# Editing a nanobody against MJ1408

A threonine in a loop of MJ1408, an uncharacterized protein from Methanocaldococcus jannaschii, offers hydrogen bonds at a site otherwise rich in lysine and arginine. The binder modelled there is a nanobody.

Target sequence: MSREANPFKKMPTILMPDELMAKALRRGEKVANEMRQKELPWLLKARFVEEHKVRTIASVVADNLQKVIDKTPPVRKLPKFYQEMVEVLVGIDDFKKSMGAFKWASELVRKLGNEYARKIRKARTPQQAGKLRKEFVGRVKSILEQIHPEMAFVAVAREKLKDLPTFKDLPTVVIAGYPNVGKSTLLKKLTGADVEINSYPFTTKGINVGYIGEIQMVDTPGLLDRPLYERNDIELQAILALNYLANLILFIIDASEFCGYTIEEQINLLKEIKDLFKAPIVVAINKIDLVDEERVKEIEEKLKEVGIEEILKISADKDIGLDELKERLKKIAIKEFLKDKDAENKELEC

Starting nanobody: QVQLVESGGGLVQAGGSLRLSCAASGFTFSRYDMAWFRRAPGKEREFVAAISWSGGDTFYTDSVKGRFTISRDHAKNTVSLQMNSLRPEDTAVYYCAAEIGYTPDEYLHTSEYDYWGQGTRVTVSA

Folding the sequences together gives this model.
């Protein structure tokens, strides 16, 4: 887990073949104009003009392609969350293949630039020097068109990856539950007034990130707030990437059912999350101020029947039980975070 | 033909505001980063502000941060610079600049931009 910005945020814009070639030709013509100012014999000047034009075009093209490689993190070195998101959103193998194509083209353009520059220095006429430069430009255009599919692929990949959320390397609690059970109110009460909104695939509302001291709290509207069996495979894979972040899941139940979902429906969602996520689950029974104690006991008994051992009773609106919840979340999240760090160390030793 | 045409310059008293506009034509505006540079009398052009082609990232030199706001309008193919709390030190000719694509950390220098406007003069009186 990175403690810094999204590792893909520094990727440059991917230029298409015509765009990159046009930029290179503009820069080449600027250099050519500078070389024409030199006082040189007619043939030597023609050679210098065309040679420097070729070298500039080669540099602009090759450096642009290489910069994409240099500013793109190696996938295998990323935290597992980001590796999974690359696989889900674009495909790791195709991404690696495309970076290889950029490298191949960059190296070939540099090689051809050097080769044609040497040929131009030996040109016997200005016309021959110009013909060699035109041949070089044609070869570069052909190389760029050959990797056009990879350039287009990386352009799409950049757009999908540049807005991935940034998570700190901290104990992390992911909040789940149906809409209107009080998730947003609880997050604000536990973490303070301001939360950060971040993009996440397959939700237009983004995710909300807040903190309790060094505990990272993540609310996922549109992700863990409806039945998971309704998701297509790609959406589900993106949701399950949260397994690499979550040290603890906090599931919120609305005891009053005013959210519009029965306790049975809420427990069914809980069961789906329990089956698909590795992290332990704490359940908070919210809105206890709106129901009697016997109803809360019934809910608690149903939760124990499905294997939930950590149950808290709260009212986010009335500030009931929040201090105990906060302390329980901290203890469990820190314990699980340290446990995951130990497992990561053993995996690296293999 | 690529054209960048600045407008909105003029004379203003210190503490006042101006809004500069740059109309762009002759290229696919949505593919280009846009920037503002300025040249004070006797000095070289210096970076003022830049905005990414998508409009999602903006950058400012330290001396204008919090006072100037860069924005772009894709429907009108314009980039604007809202200049508030103007100071006599802001007196300069302001230039609009454009270049295709975006490379992080490569927006500060005049050599990063191939296309330039003719400039619009801003004078801030004490």
């Amino acid at each position: 887990m990175s403690r810094e910005a999204n590792p893909f945020k520094k990727m440059p814009t991917i230029l298409m073949p015509d765009e990159l070639m046009a930029k290179a030709l503009r820069r080449g013509e600027k250099v050519a104009n500078e070389m024409r100012q030199k006082e040189l014999p007619w043939l030597l000047k023609a050679r210098f003009v065309e040679e420097h034009k070729v070298r500039t075009i080669a540099s602009v093209v090759a450096d642009n392609l290489q910069k994409v490689i240099d500013k793109t993190p190696p996938v295998r070195k990323l935290p597992k969350f980001y590796q999974e998101m690359v696989e889900v959103l674009v495909g790791i193998d195709d991404f690696k293949k495309s970076m290889g194509a950029f490298k191949w083209a960059s190296e070939l353009v540099r090689k051809l630039g050097n080769e044609y520059a040497r040929k131009i220095r030996k040109a016997r006429t200005p016309q021959q020097a110009g013909k060699l430069r035109k041949e070089f430009v044609g070869r570069v255009k052909s190389i760029l068109e050959q990797i056009h599919p990879e350039m287009a692929f990386v352009a799409v990949a950049r757009e999908k990856l540049k807005d991935l959320p940034t998570f700190k390397d901290l104990p992390t609690v992911v909040i789940a539950g149906y809409p209107n059970v009080g998730k947003s109110t609880l997050l604000k009460k536990l973490t303070g007034a301001d939360v950060e909104i971040n993009s996440y695939p397959f939700t237009t509302k983004g995710i909300n990130v807040g903190y309790i001291g060094e505990i990272q709290m993540v609310d996922t509207p549109g992700l863990l707030d409806r039945p998971l069996y309704e998701r297509n495979d790609i959406e589900l894979q993106a949701i399950l990437a949260l397994n690499y972040l979550a040290n603890l899941i906090l599931f919120i139940i609305d005891a009053s059912e005013f959210c519009g979902y029965t306790i049975e429906e809420q427990i069914n969602l809980l069961k789906e999350i329990k089956d698909l996520f590795k992290a332990p689950i704490v359940v908070a029974i919210n809105k206890i101020d709106l129901v009697d104690e016997e109803r809360v006991k019934e809910i608690e008994e149903k939760l124990k029947e499905v294997g939930i051992e950590e149950i808290l009773k709260i009212s986010a609106d009335k500030d009931i039980g929040l201090d105990e919840l906060k302390e329980r979340l901290k203890k469990i999240a820190i314990k699980e975070f340290l446990k995951d760090k130990d497992a990561e160390n053993k995996e690296l030793e293999c | 033909q690529v054209q960048l045409v600045e407008s909105g310059g003029g004379l203003v008293q210190a503490g006042g505001s101006l809004r500069l506009s740059c109309a762009a034509s002759g290229f696919t505006f949505s593919r280009y980063d846009m920037a503002w540079f300025r040249r004070a009398p006797g000095k070289e052009r210096e970076f003022v502000a830049a905005i990414s082609w998508s409009g999602g990232d903006t950058f400012y030199t330290d001396s204008v941060k919090g006072r100037f706001t860069i924005s772009r309008d894709h429907a009108k193919n314009t980039v604007s610079l809202q200049m508030n709390s103007l100071r006599p030190e802001d007196t300069a000719v302001y230039y609009c600049a454009a270049e295709i694509g975006y490379t992080p950390d490569e927006y500060l220098h005049t050599s990063e931009y191939d296309y330039w406007g003719q400039g619009t003069r801003v004078t801030v009186s004490a």

All structures and binding outcomes here are computed rather than measured. Numbering runs sequentially along each chain and follows no antibody scheme.

At the start, binder W53 in CDR2 and the backbone of Y102 in CDR3 hydrogen-bond to that threonine, T13. In CDR1, R31 pairs with target E19 and bonds to the target's I14 backbone. The CDR3 acids E99, E106 and D114 between them form salt bridges with target K23, R26, R27 and K67. Each round edits the template, meaning the best design so far.

## Round 1: T103->Q + Y115->Q

Is T103->Q + Y115->Q bad news for predicted binding? Yes, very bad, and the template stays.

In the template's CDR3, T103 rests against target P12 and K67, and Y115 against target R26. With the glutamines, the binder cannot be placed reliably. Losing either the compact threonine or the aromatic ring could be responsible.

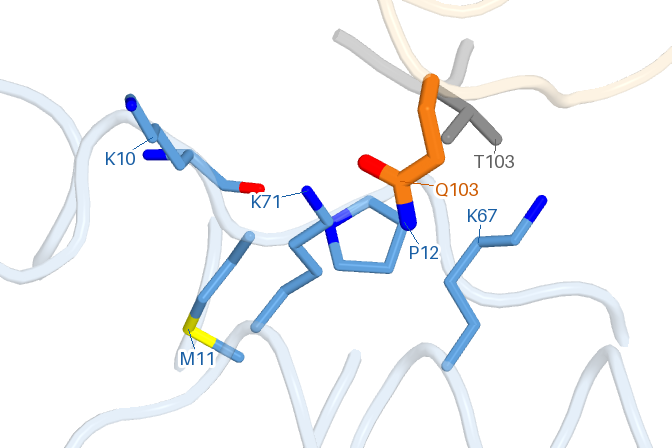
Binder edit T103->Q, with the old side chain gray, the new one orange, and target residues including P12, K67 and K71 blue. Only one of the repeated predictions is pictured each time, with dashes for its possible hydrogen bonds; the description keeps to bonds found in a majority of the models.

## Round 2: Y102->W + T103->N

Does Y102->W + T103->N raise predicted binding? It does, and both edits enter the template.

The backbone bonds from binder Y102 to target T13 give way to a light touch of W102 on P12 and T13. Binder N103 only grazes target P12 and K67, where threonine packs. These sparser contacts do not explain the gain.

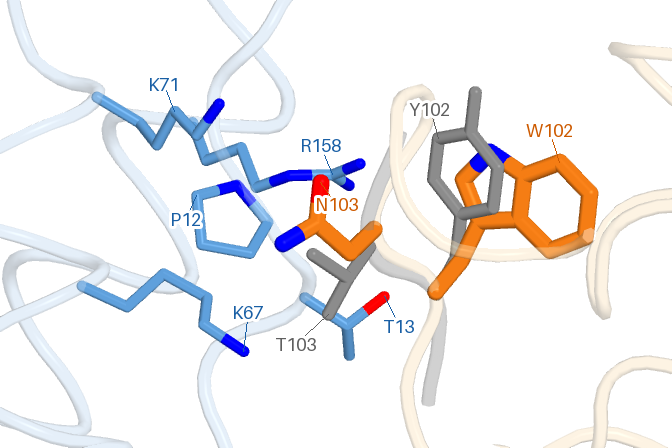
Y102->W + T103->N with target P12, T13, K67, K71 and R158.

## Round 3: E99->L + W102->I

Does E99->L + W102->I give better predicted affinity than the template has? No, about equal, so neither edit is kept.

Uncharged L99 loses the salt bridges to target R26 and R27. The binder adopts a different pose, with I102 lying against target M99 and its backbone bonding to target K103. The tie therefore says little about what the original site tolerates.

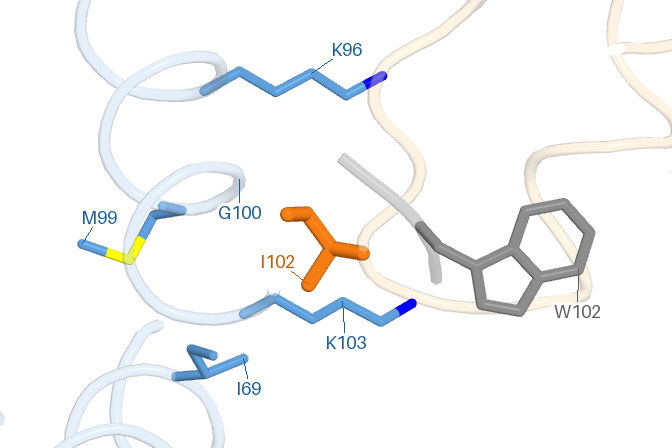
W102->I, with the old binder laid onto the new pose, near target residues including M99 and K103.

## Round 4: E106->Y

Is E106->Y bad news for modelled binding? Yes, and E106 stays.

Binder E106 forms a salt bridge with target K67, which neutral tyrosine merely brushes. Binder R31 also loses its bond to the target's I14 backbone. The missing charge pair is a likely cause of the decline.

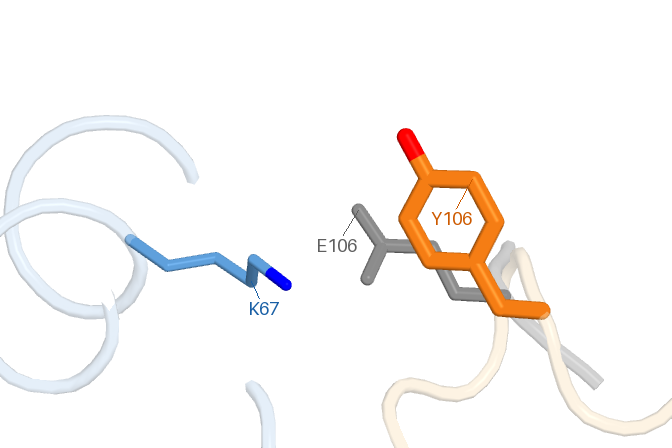
E106->Y beside target K67.

## Round 5: N103->T + E112->Y

Is N103->T + E112->Y expected to raise binding? It is, and this becomes the template.

Restored T103 settles against target K67, which asparagine hardly reaches. Further along CDR3, Y112 makes a backbone hydrogen bond to target R27, replacing glutamate's faint contact. Either edit could supply the gain, and the new bond does not itself involve the tyrosine ring.

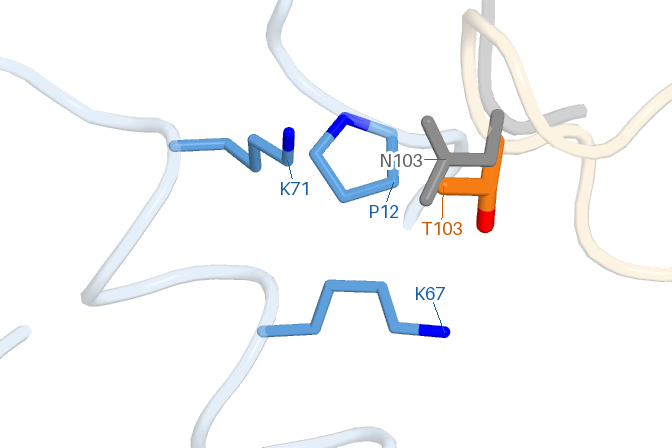
N103->T with target P12, K67 and K71.

## Round 6: D33->E + S54->Y

Does D33->E + S54->Y improve on the template's computed affinity? No, affinity is predicted to be poorer, and both edits are dropped.

Binder position 33 in CDR1 has no lasting contact either way. In CDR2, Y54 reaches target K162, whereas serine has no regular partner. Binder W53 and W102 gain packing, but E99 and I100 lose contacts with target K23, and T103 with target K67. Those losses may outweigh the additions.

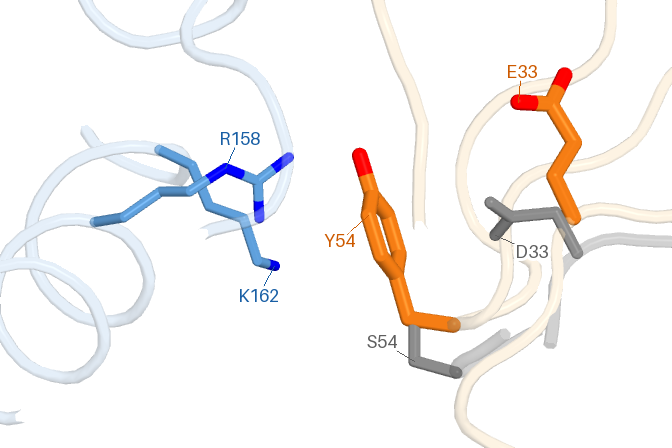
S54->Y + D33->E with target R158 and K162.

## Round 7: W102->M

Is W102->M bad news for predicted binding? No, neither good nor bad, so the template keeps tryptophan.

In this template, W102 bonds backbone to backbone with target T13, while methionine only skims P12 and T13. Other contacts come and go: binder G101 gains a backbone bond to target K67, and P104 loses packing on target K10. These shifts may offset one another.

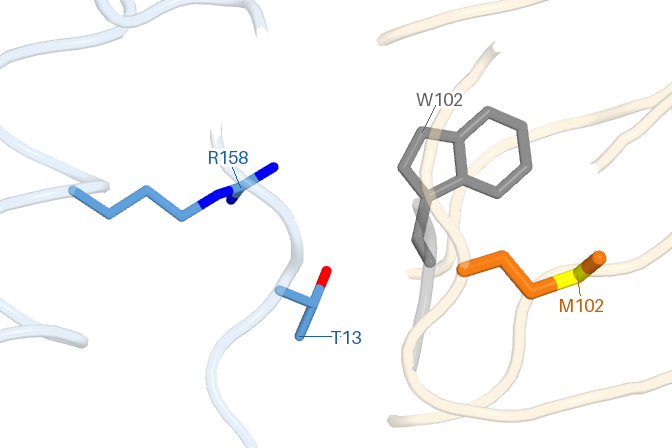
W102->M with target T13 and R158.

## Round 8: D33->E + S54->E + H109->P

Does D33->E + S54->E + H109->P raise modelled binding? No, it lowers it sharply, and the template stands.

Binder E54 approaches the like-charged target E159 without gaining a salt bridge, and hydrogen bonds from W53 to target T13 and from I100 to target K23 disappear. Binder positions 33 and 109 hold no stable contact before or after, though proline's constrained backbone might distort CDR3.

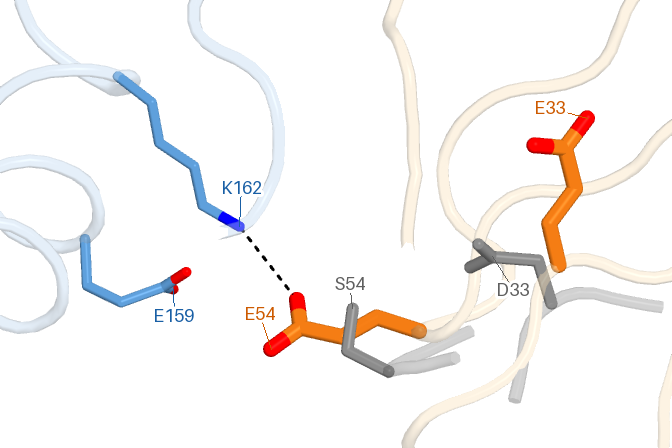
S54->E + D33->E with target E159 and K162.

## Round 9: D33->E + S52->T + S54->E

Does D33->E + S52->T + S54->E give better expected affinity than the template has? No, about the same, and nothing carries forward.

Here binder E54 forms salt bridges with target R158 and K162, though still near E159. Binder E33 grazes target T13, and position 52 remains unengaged. Binder W53 loses its hold on T13, perhaps cancelling the benefit of the new charge pairs.

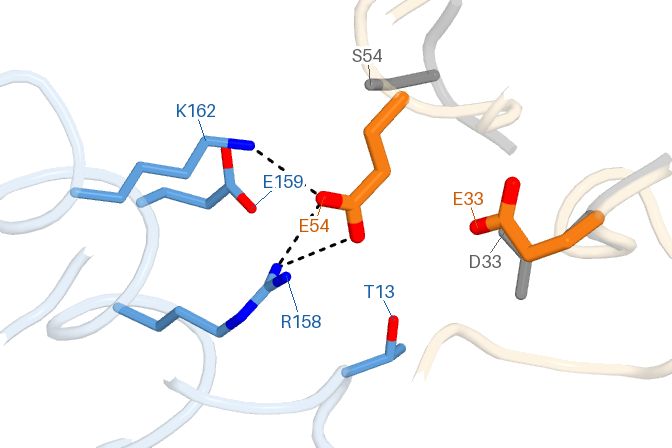
S54->E + D33->E with target T13, R158, E159 and K162.

## Round 10: T28->R + D33->E + S54->E

Is T28->R + D33->E + S54->E bad news for computed binding? No, it is mildly good news, and all three join the template.

Binder E54 again bridges target R158 and K162, and this time W53 keeps its bond to target T13. Binder W102 and P104 gain contacts, while some with target K23 and K67 go. CDR1 positions 28 and 33 have no consistent partner before or after, so E54 is a plausible but unproven source of the slight gain.

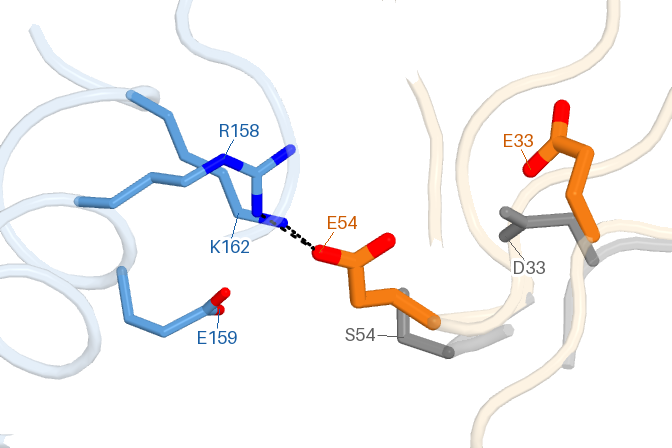
S54->E + D33->E with target R158, E159 and K162.

## Round 11: R31->K + Y112->W

Does R31->K + Y112->W raise predicted binding? No, it lowers it greatly, and both edits are discarded.

Binder K31 retains arginine's links to target I14 and E19, while W112 leans on target R27 without the earlier backbone bond. The pose shifts, and despite new contacts elsewhere, binder W53 loses its bond to target T13 and E99 its bridge to R27. That movement may explain the drop, but neither edit can be singled out.

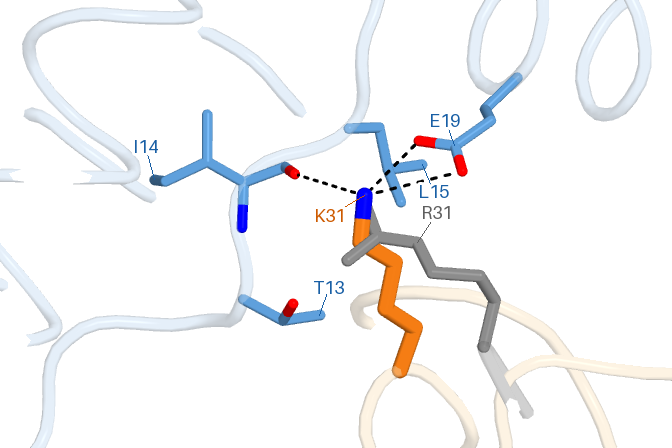
R31->K with target T13, I14, L15 and E19.

## Round 12: P104->K

Does P104->K give better modelled affinity than the template has? No, poorer, so proline stays.

Binder P104 nestles against target K10, P12 and K71. Lysine makes only glancing contact with the two target lysines, and binder W102 loses its packing on K10. A flexible, positive side chain probably suits this basic patch less than a compact ring does.

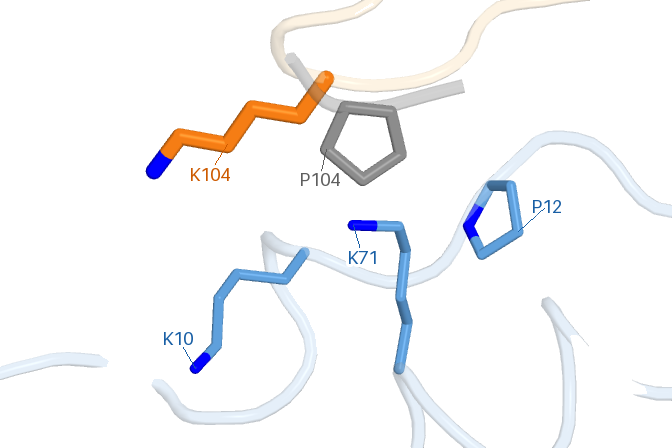
P104->K with target K10, P12 and K71.

## Round 13: R28->T + E106->D

Is R28->T + E106->D bad news for predicted binding? No, it makes little difference, and the template is unchanged.

The shorter D106 gives up glutamate's packing on target K67 but keeps the salt bridge. Alongside round 4, this suggests that charge matters more than length here. Binder position 28 stays out of regular contact.

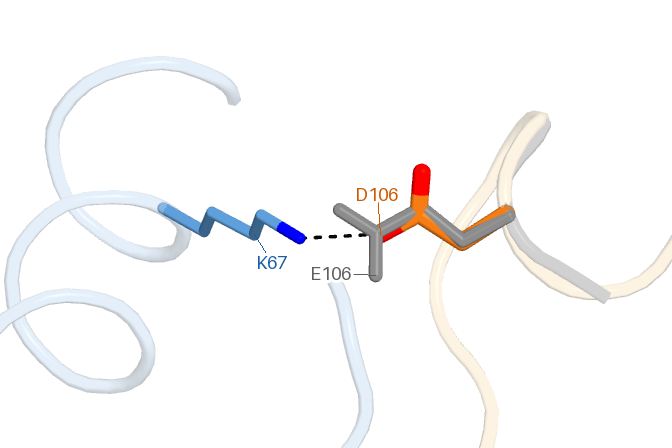
E106->D beside target K67.

## Round 14: R28->T + Y32->W

Does R28->T + Y32->W raise computed binding? No, the prediction is flat, and the template holds.

Binder position 28 remains unengaged, and W32 loses tyrosine's slight touch on target R26. Binder W53 releases target T13 and E54 loses its bridge to target R158, while gains such as binder D57 pairing with target K162 may compensate.

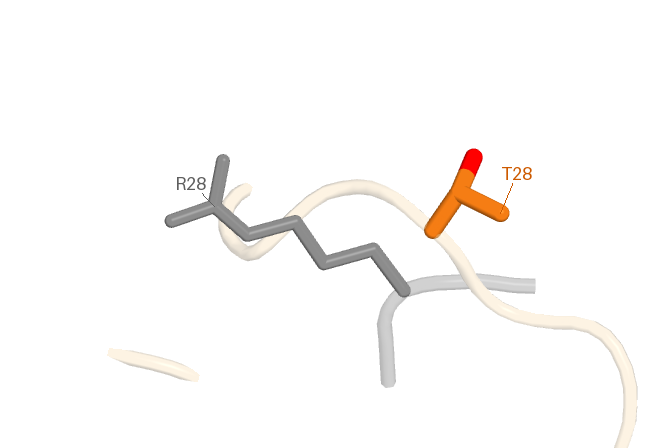
R28->T, with no target residue near enough to draw.

## What the target asks of a binder

The best design comes from round 10. It carries T28->R + D33->E + S54->E + Y102->W + E112->Y and is predicted to bind far better than the start, with a confidently modelled interface.

Final nanobody: QVQLVESGGGLVQAGGSLRLSCAASGFRFSRYEMAWFRRAPGKEREFVAAISWEGGDTFYTDSVKGRFTISRDHAKNTVSLQMNSLRPEDTAVYYCAAEIGWTPDEYLHTSYYDYWGQGTRVTVSA

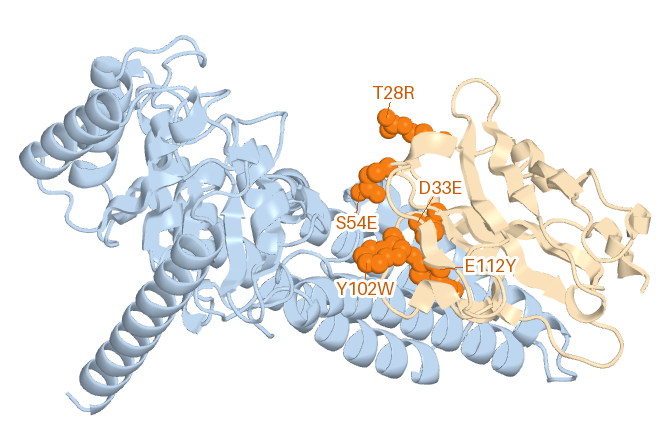
The final complex, with the target pale blue, the binder pale orange and side chains that differ from the start as orange spheres.

The predictions favor acids facing the target's basic helices: binder E99 and D114 at R26 and R27, glutamate or aspartate at position 106 beside K67 and, more tentatively, E54 at R158 and K162. Binder Y112 adds a backbone bond to target R27, and Y115 lies against target R26.

Along the target loop, the favored design has binder W53 and the backbone of position 102 bonding to T13, with tryptophan or methionine serving about equally at 102. Binder R31 links target I14 and E19, nonpolar I100 covers target L15, and compact P104 fits against target P12.

The predictions argue against lysine at binder position 104 and tyrosine at 106. They also disfavor T103->Q + Y115->Q, R31->K + Y112->W, D33->E + S54->Y and the combination containing H109->P, although the blame within each group remains unresolved.